A protein surface that mixes hydrophobic side chains with charged ones poses a chemical problem: a binder must cover the nonpolar parts without stripping water from charges it cannot pair. The site considered here, on arsenate reductase (glutaredoxin) from Fluviicola, is such a surface, with leucine, isoleucine and valine lying among glutamates, aspartates and lysines.

The target sequence is: MKTIIYHNNRCSKSREGLCILEDLGADVEIRDYLLVPPTYEELDGLLKLLKAKPLDIIRQKEEIFIEKYAGKTRTRKQWIQAMMKYPILIERPIVVRGDQAIVGRPPILIKELLDKK

The binder is a nanobody of 126 residues, starting as: QVQLVESGGGLVQPGGSLRLSCAASGFTSGFSDLNIMGWFRQAPGQGLEAVAAINYEGDTTYYADSVKGRFTISRDNSKNTLYLQMNSLRAEDTAVYYCAAAMVFFSPSPGYYAYWGQGTLVTVSS

Numbering runs sequentially along each chain and follows no antibody scheme. All structures and outcomes are computed rather than measured, with each change in binding reflecting how a structure prediction model rates that variant's interface. Each step makes one edit to the incumbent, the best nanobody so far.

The first step changes asparagine 55 to phenylalanine in CDR2, where the asparagine only grazes the target's Glu41. Predicted affinity falls sharply. The variant has no reliable pose, so any reason is an inference, but a large nonpolar ring seems a poor neighbour for a carboxylate that an amide could hydrogen-bond.

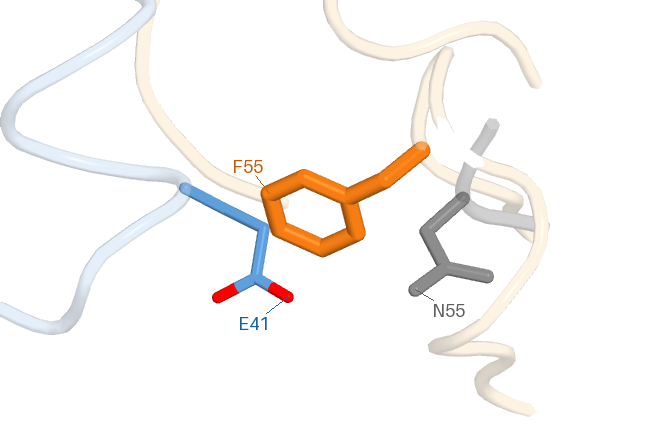
Asparagine 55 to phenylalanine beside target Glu41, with the old side chain in gray, the new one in orange and the target residue in blue. The close-ups each come from a single predicted structure, whose polar contacts are dashed; the description keeps to bonds found in a majority of the models.

Next comes valine 104 to tryptophan in CDR3. The valine rests against Glu42 and Leu49 on a target helix. The result is a large predicted loss, and the complex can no longer be modelled with confidence. The indole probably needs more room than the helix leaves.

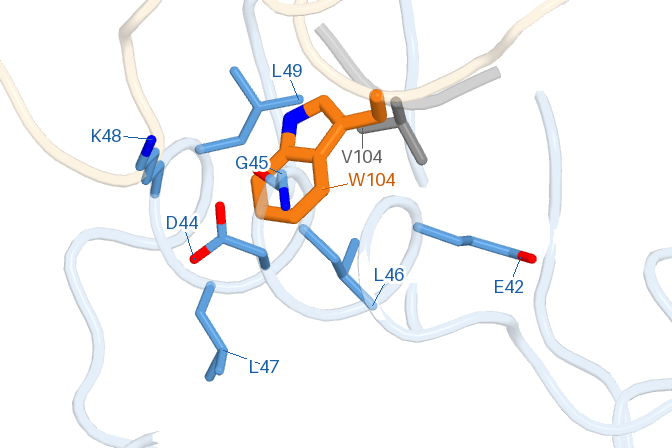
Valine 104 to tryptophan, laid onto the incumbent's pose, with target residues including Glu42, Gly45 and Leu49.

Glycine 111 to leucine alters a CDR3 residue whose backbone hydrogen-bonds to the backbone of target Lys2. Predicted affinity is lower, and the binder's placement becomes uncertain. Leucine has the same backbone bonding groups, but its side chain may crowd the approach or disfavor a loop shape that glycine allows.

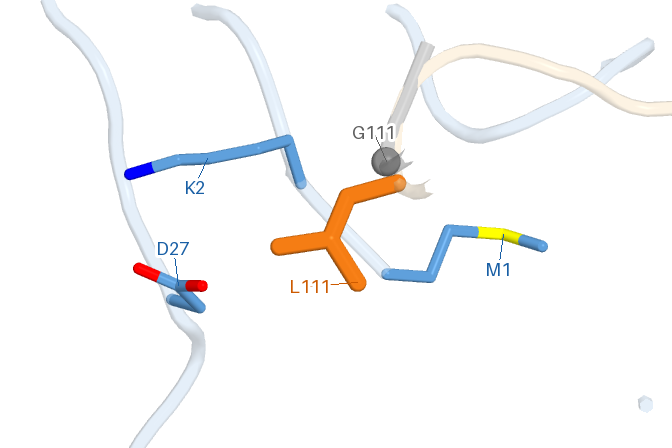
Glycine 111 to leucine, with target Met1, Lys2 and Asp27.

In CDR1, the next step takes isoleucine 36 to leucine. The isoleucine makes only marginal contact with target Glu41. This edit is predicted to be severely damaging. No dependable pose emerges, and so faint a contact does not explain the size of the loss.

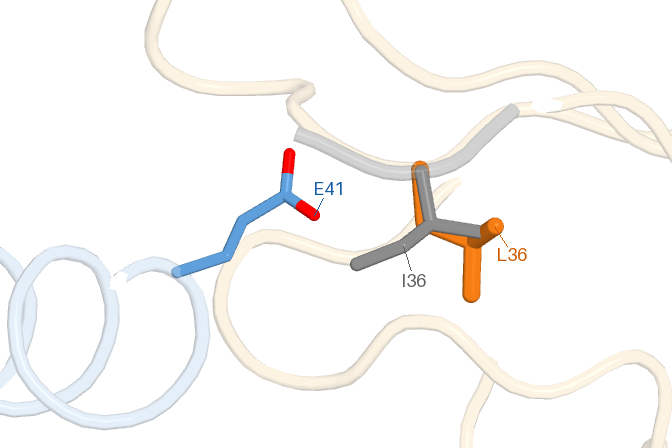
Isoleucine 36 to leucine, with target Glu41.

Serine 109 to aspartate changes a CDR3 residue that just brushes target Lys2. Predicted affinity rises, and the variant becomes the incumbent. Asp109 lies against Lys2 and forms a salt bridge with it, while the binder's Tyr112 loses its packing against target Glu29. The new charge pair likely outweighs that cost.

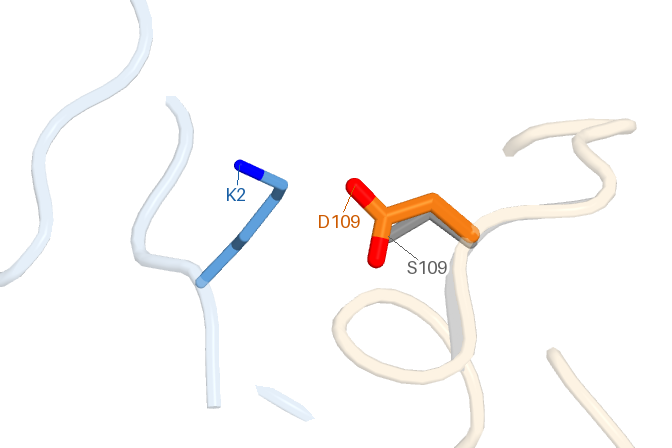
Serine 109 to aspartate, with target Lys2.

With Asp109 in place, threonine 60 to arginine edits a CDR2 position that has no consistent contact with the target. There is a predicted gain, and Arg60 is carried forward too. The arginine only skims target Glu41, and the binder's Tyr112 regains its packing on target Glu29. Attraction to the acidic part of the helix may help, though the direct contact is too slight to settle the matter.

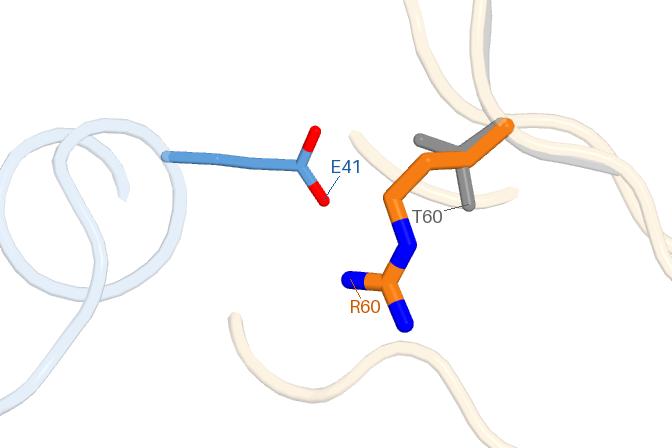
Threonine 60 to arginine, with target Glu41.

The following step changes tyrosine 112 to arginine in CDR3. The tyrosine lies across the target's Lys2, Ile4 and Glu29, and hydrogen-bonds to Glu29. Predicted affinity is far lower. Arg112 makes a salt bridge with Glu29 but keeps none of the packing, which suggests that an ion pair cannot replace the ring's cover of Ile4 and the lysine's hydrocarbon chain.

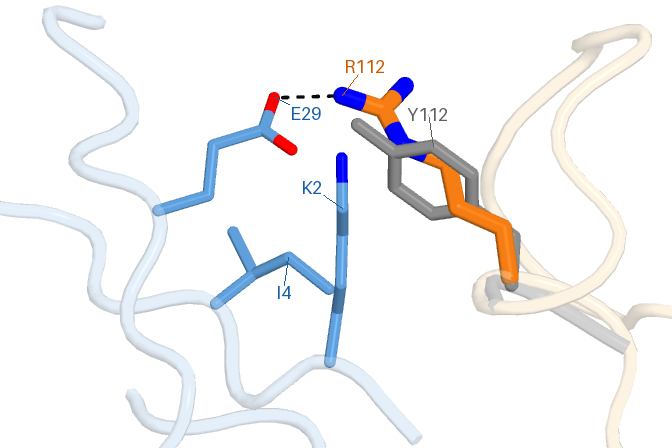
Tyrosine 112 to arginine, with target Lys2, Ile4 and Glu29.

Valine 104 to phenylalanine returns to the side chain seated against target Glu42 and Leu49. Predicted affinity falls steeply, with no trustworthy pose for the variant. Phenylalanine is smaller than tryptophan and thoroughly nonpolar, so hydrophobicity alone appears insufficient here.

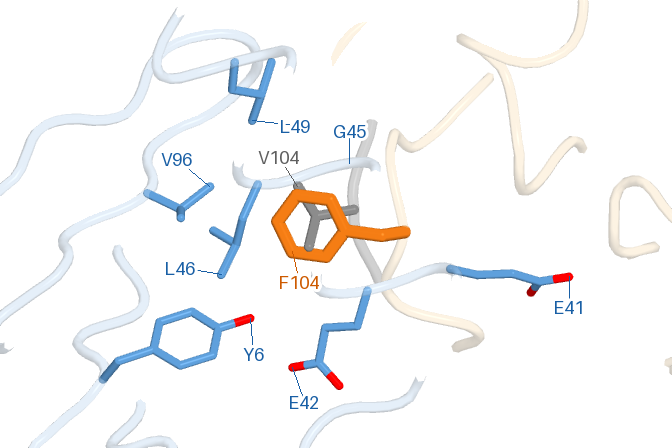
Valine 104 to phenylalanine, among target residues including Glu42, Gly45, Leu46 and Leu49.

One residue along, the edit is phenylalanine 105 to glutamate. This ring contacts Ile4, Tyr6 and Val96 on the target's strands and Glu42 on its helix. A large predicted loss follows, and the model cannot place the binder confidently. The edit probably both uncovers a hydrophobic patch and puts a negative charge next to Glu42.

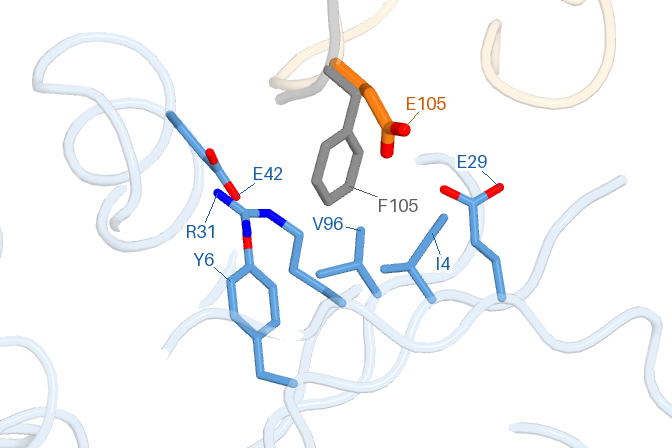
Phenylalanine 105 to glutamate, laid onto the incumbent's pose, with target residues including Ile4, Tyr6, Glu42 and Val96.

Asparagine 35 to glutamate concerns a CDR1 residue that sits against target Glu41. The change is predicted to be highly damaging. No clear binding mode remains to inspect, but repulsion between the carboxylates is a plausible cause, perhaps compounded by the longer side chain.

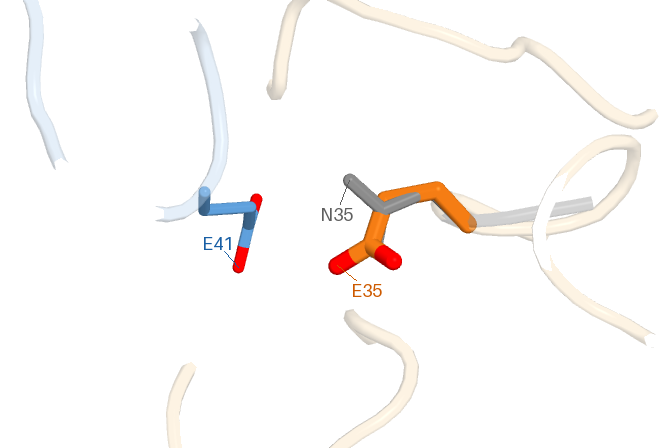
Asparagine 35 to glutamate, laid onto the incumbent's pose, with target Glu41.

Back in CDR3, methionine 103 to isoleucine replaces a side chain that now touches target Leu49 and Asp99. The edit is predicted to be tolerated, with essentially no change, and the incumbent keeps its methionine. Ile103 retains both partners and also reaches target Gly45. Either nonpolar shape seems able to serve.

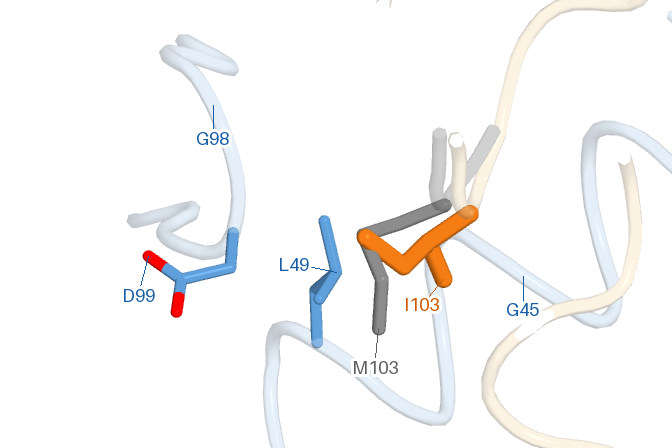
Methionine 103 to isoleucine, with target Gly45, Leu49, Gly98 and Asp99.

Tyrosine 112 to glutamate revisits the ring that spans target Lys2, Ile4 and Glu29 and hydrogen-bonds to the last of these. Predicted affinity is much lower, and the pose is unresolved. Glutamate may repel Glu29, but since both charges fare badly at this position, loss of the ring is the simpler explanation.

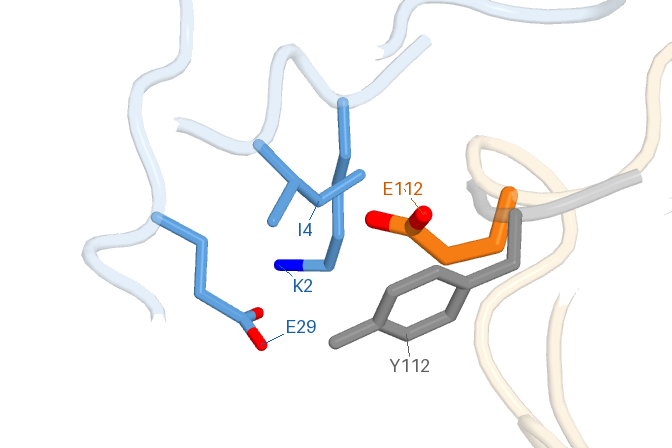
Tyrosine 112 to glutamate, laid onto the incumbent's pose, with target Lys2, Ile4 and Glu29.

The next edit is tyrosine 115 to phenylalanine, at a CDR3 residue that both leans on target Asp99 and hydrogen-bonds to it. Predicted affinity falls. Phe115 keeps the packing without the hydrogen bond, so the hydroxyl appears to contribute in this incumbent.

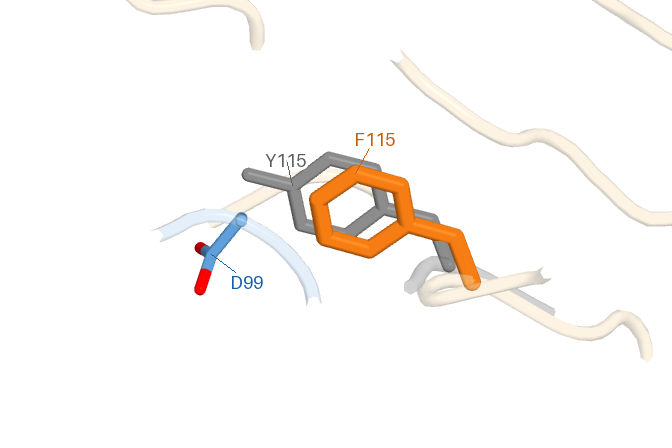
Tyrosine 115 to phenylalanine, with target Asp99.

Valine 104 to histidine again varies the residue facing target Glu42 and Leu49. The predicted loss is large, and no convincing pose is found. Tryptophan, phenylalanine and histidine differ in polarity but are all rings bulkier than valine, which points to size or shape as the constraint.

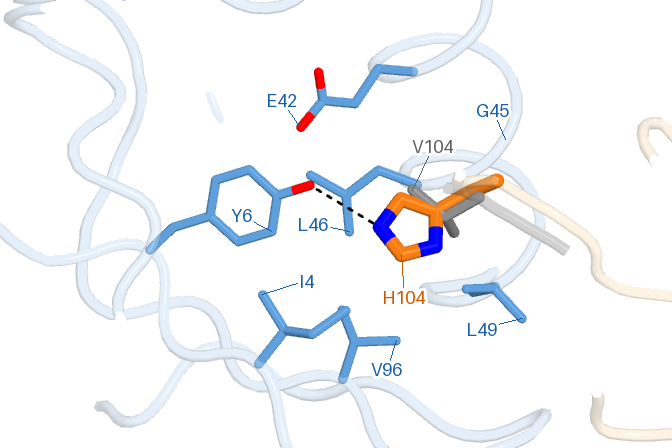
Valine 104 to histidine, among target residues including Glu42, Gly45, Leu46 and Leu49.

Glycine 30 to tyrosine edits a CDR1 position with no lasting contact to the target. Predicted affinity is far higher, and this variant becomes the incumbent. Tyr30 settles against target Lys51. The binder's Phe31 and Met103 now pack against target Lys48, and its Asn35 hydrogen-bonds to target Asp44, although its Tyr115 loses the hydrogen bond to target Asp99. The gain probably reflects this wider engagement of the helix as well as the new ring's own contact.

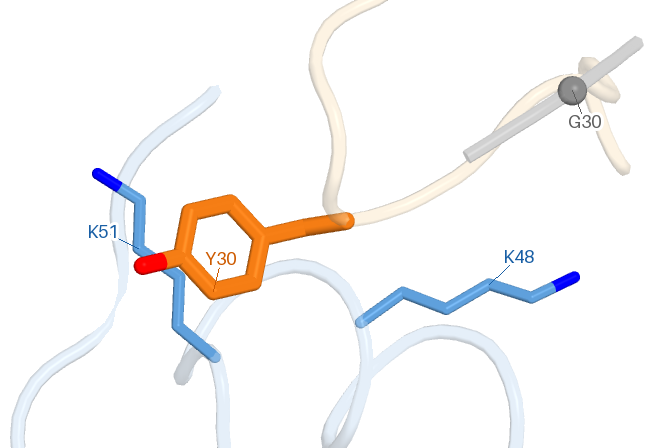
Glycine 30 to tyrosine, with the previous binder laid onto the new pose, beside target Lys48 and Lys51.

The best design overall carries serine 109 to aspartate, threonine 60 to arginine and glycine 30 to tyrosine. Its predicted affinity is far higher than that of the start, and its interface is modelled with confidence.

Its sequence is: QVQLVESGGGLVQPGGSLRLSCAASGFTSYFSDLNIMGWFRQAPGQGLEAVAAINYEGDRTYYADSVKGRFTISRDNSKNTLYLQMNSLRAEDTAVYYCAAAMVFFSPDPGYYAYWGQGTLVTVSS

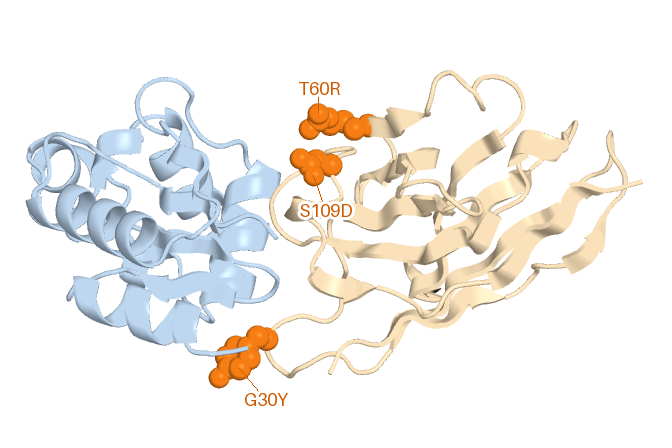
The whole final complex, with the target in pale blue, the binder in pale orange and the side chains that differ from the start as orange spheres.

Against this target, the predictions favor a CDR3 that fits the nonpolar surface closely. That means a compact Val104 against the helix, Phe105 over target Ile4 and Tyr6, and Tyr112 across target Lys2, Ile4 and Glu29. Binder position 103 accepts methionine or isoleucine, while glycine is preferred at 111, where the backbones meet. Tyrosine is favored over phenylalanine at 115, though its hydrogen bond is absent from the final model.

Around that core, the predictions favor partners suited to the target's charged residues: an aspartate at binder position 109 for Lys2, a tyrosine at 30 along Lys51, and an arginine at 60 near Glu41. Small neutral amides suit positions 35 and 55, where the final model has Asn35 hydrogen-bonded to target Asp44 and Lys48, and Asn55 to target Glu41. The predictions disfavor rings at binder positions 104 and 55, charges in place of the aromatics at 105 and 112, glutamate at 35, and leucine at 111 or 36.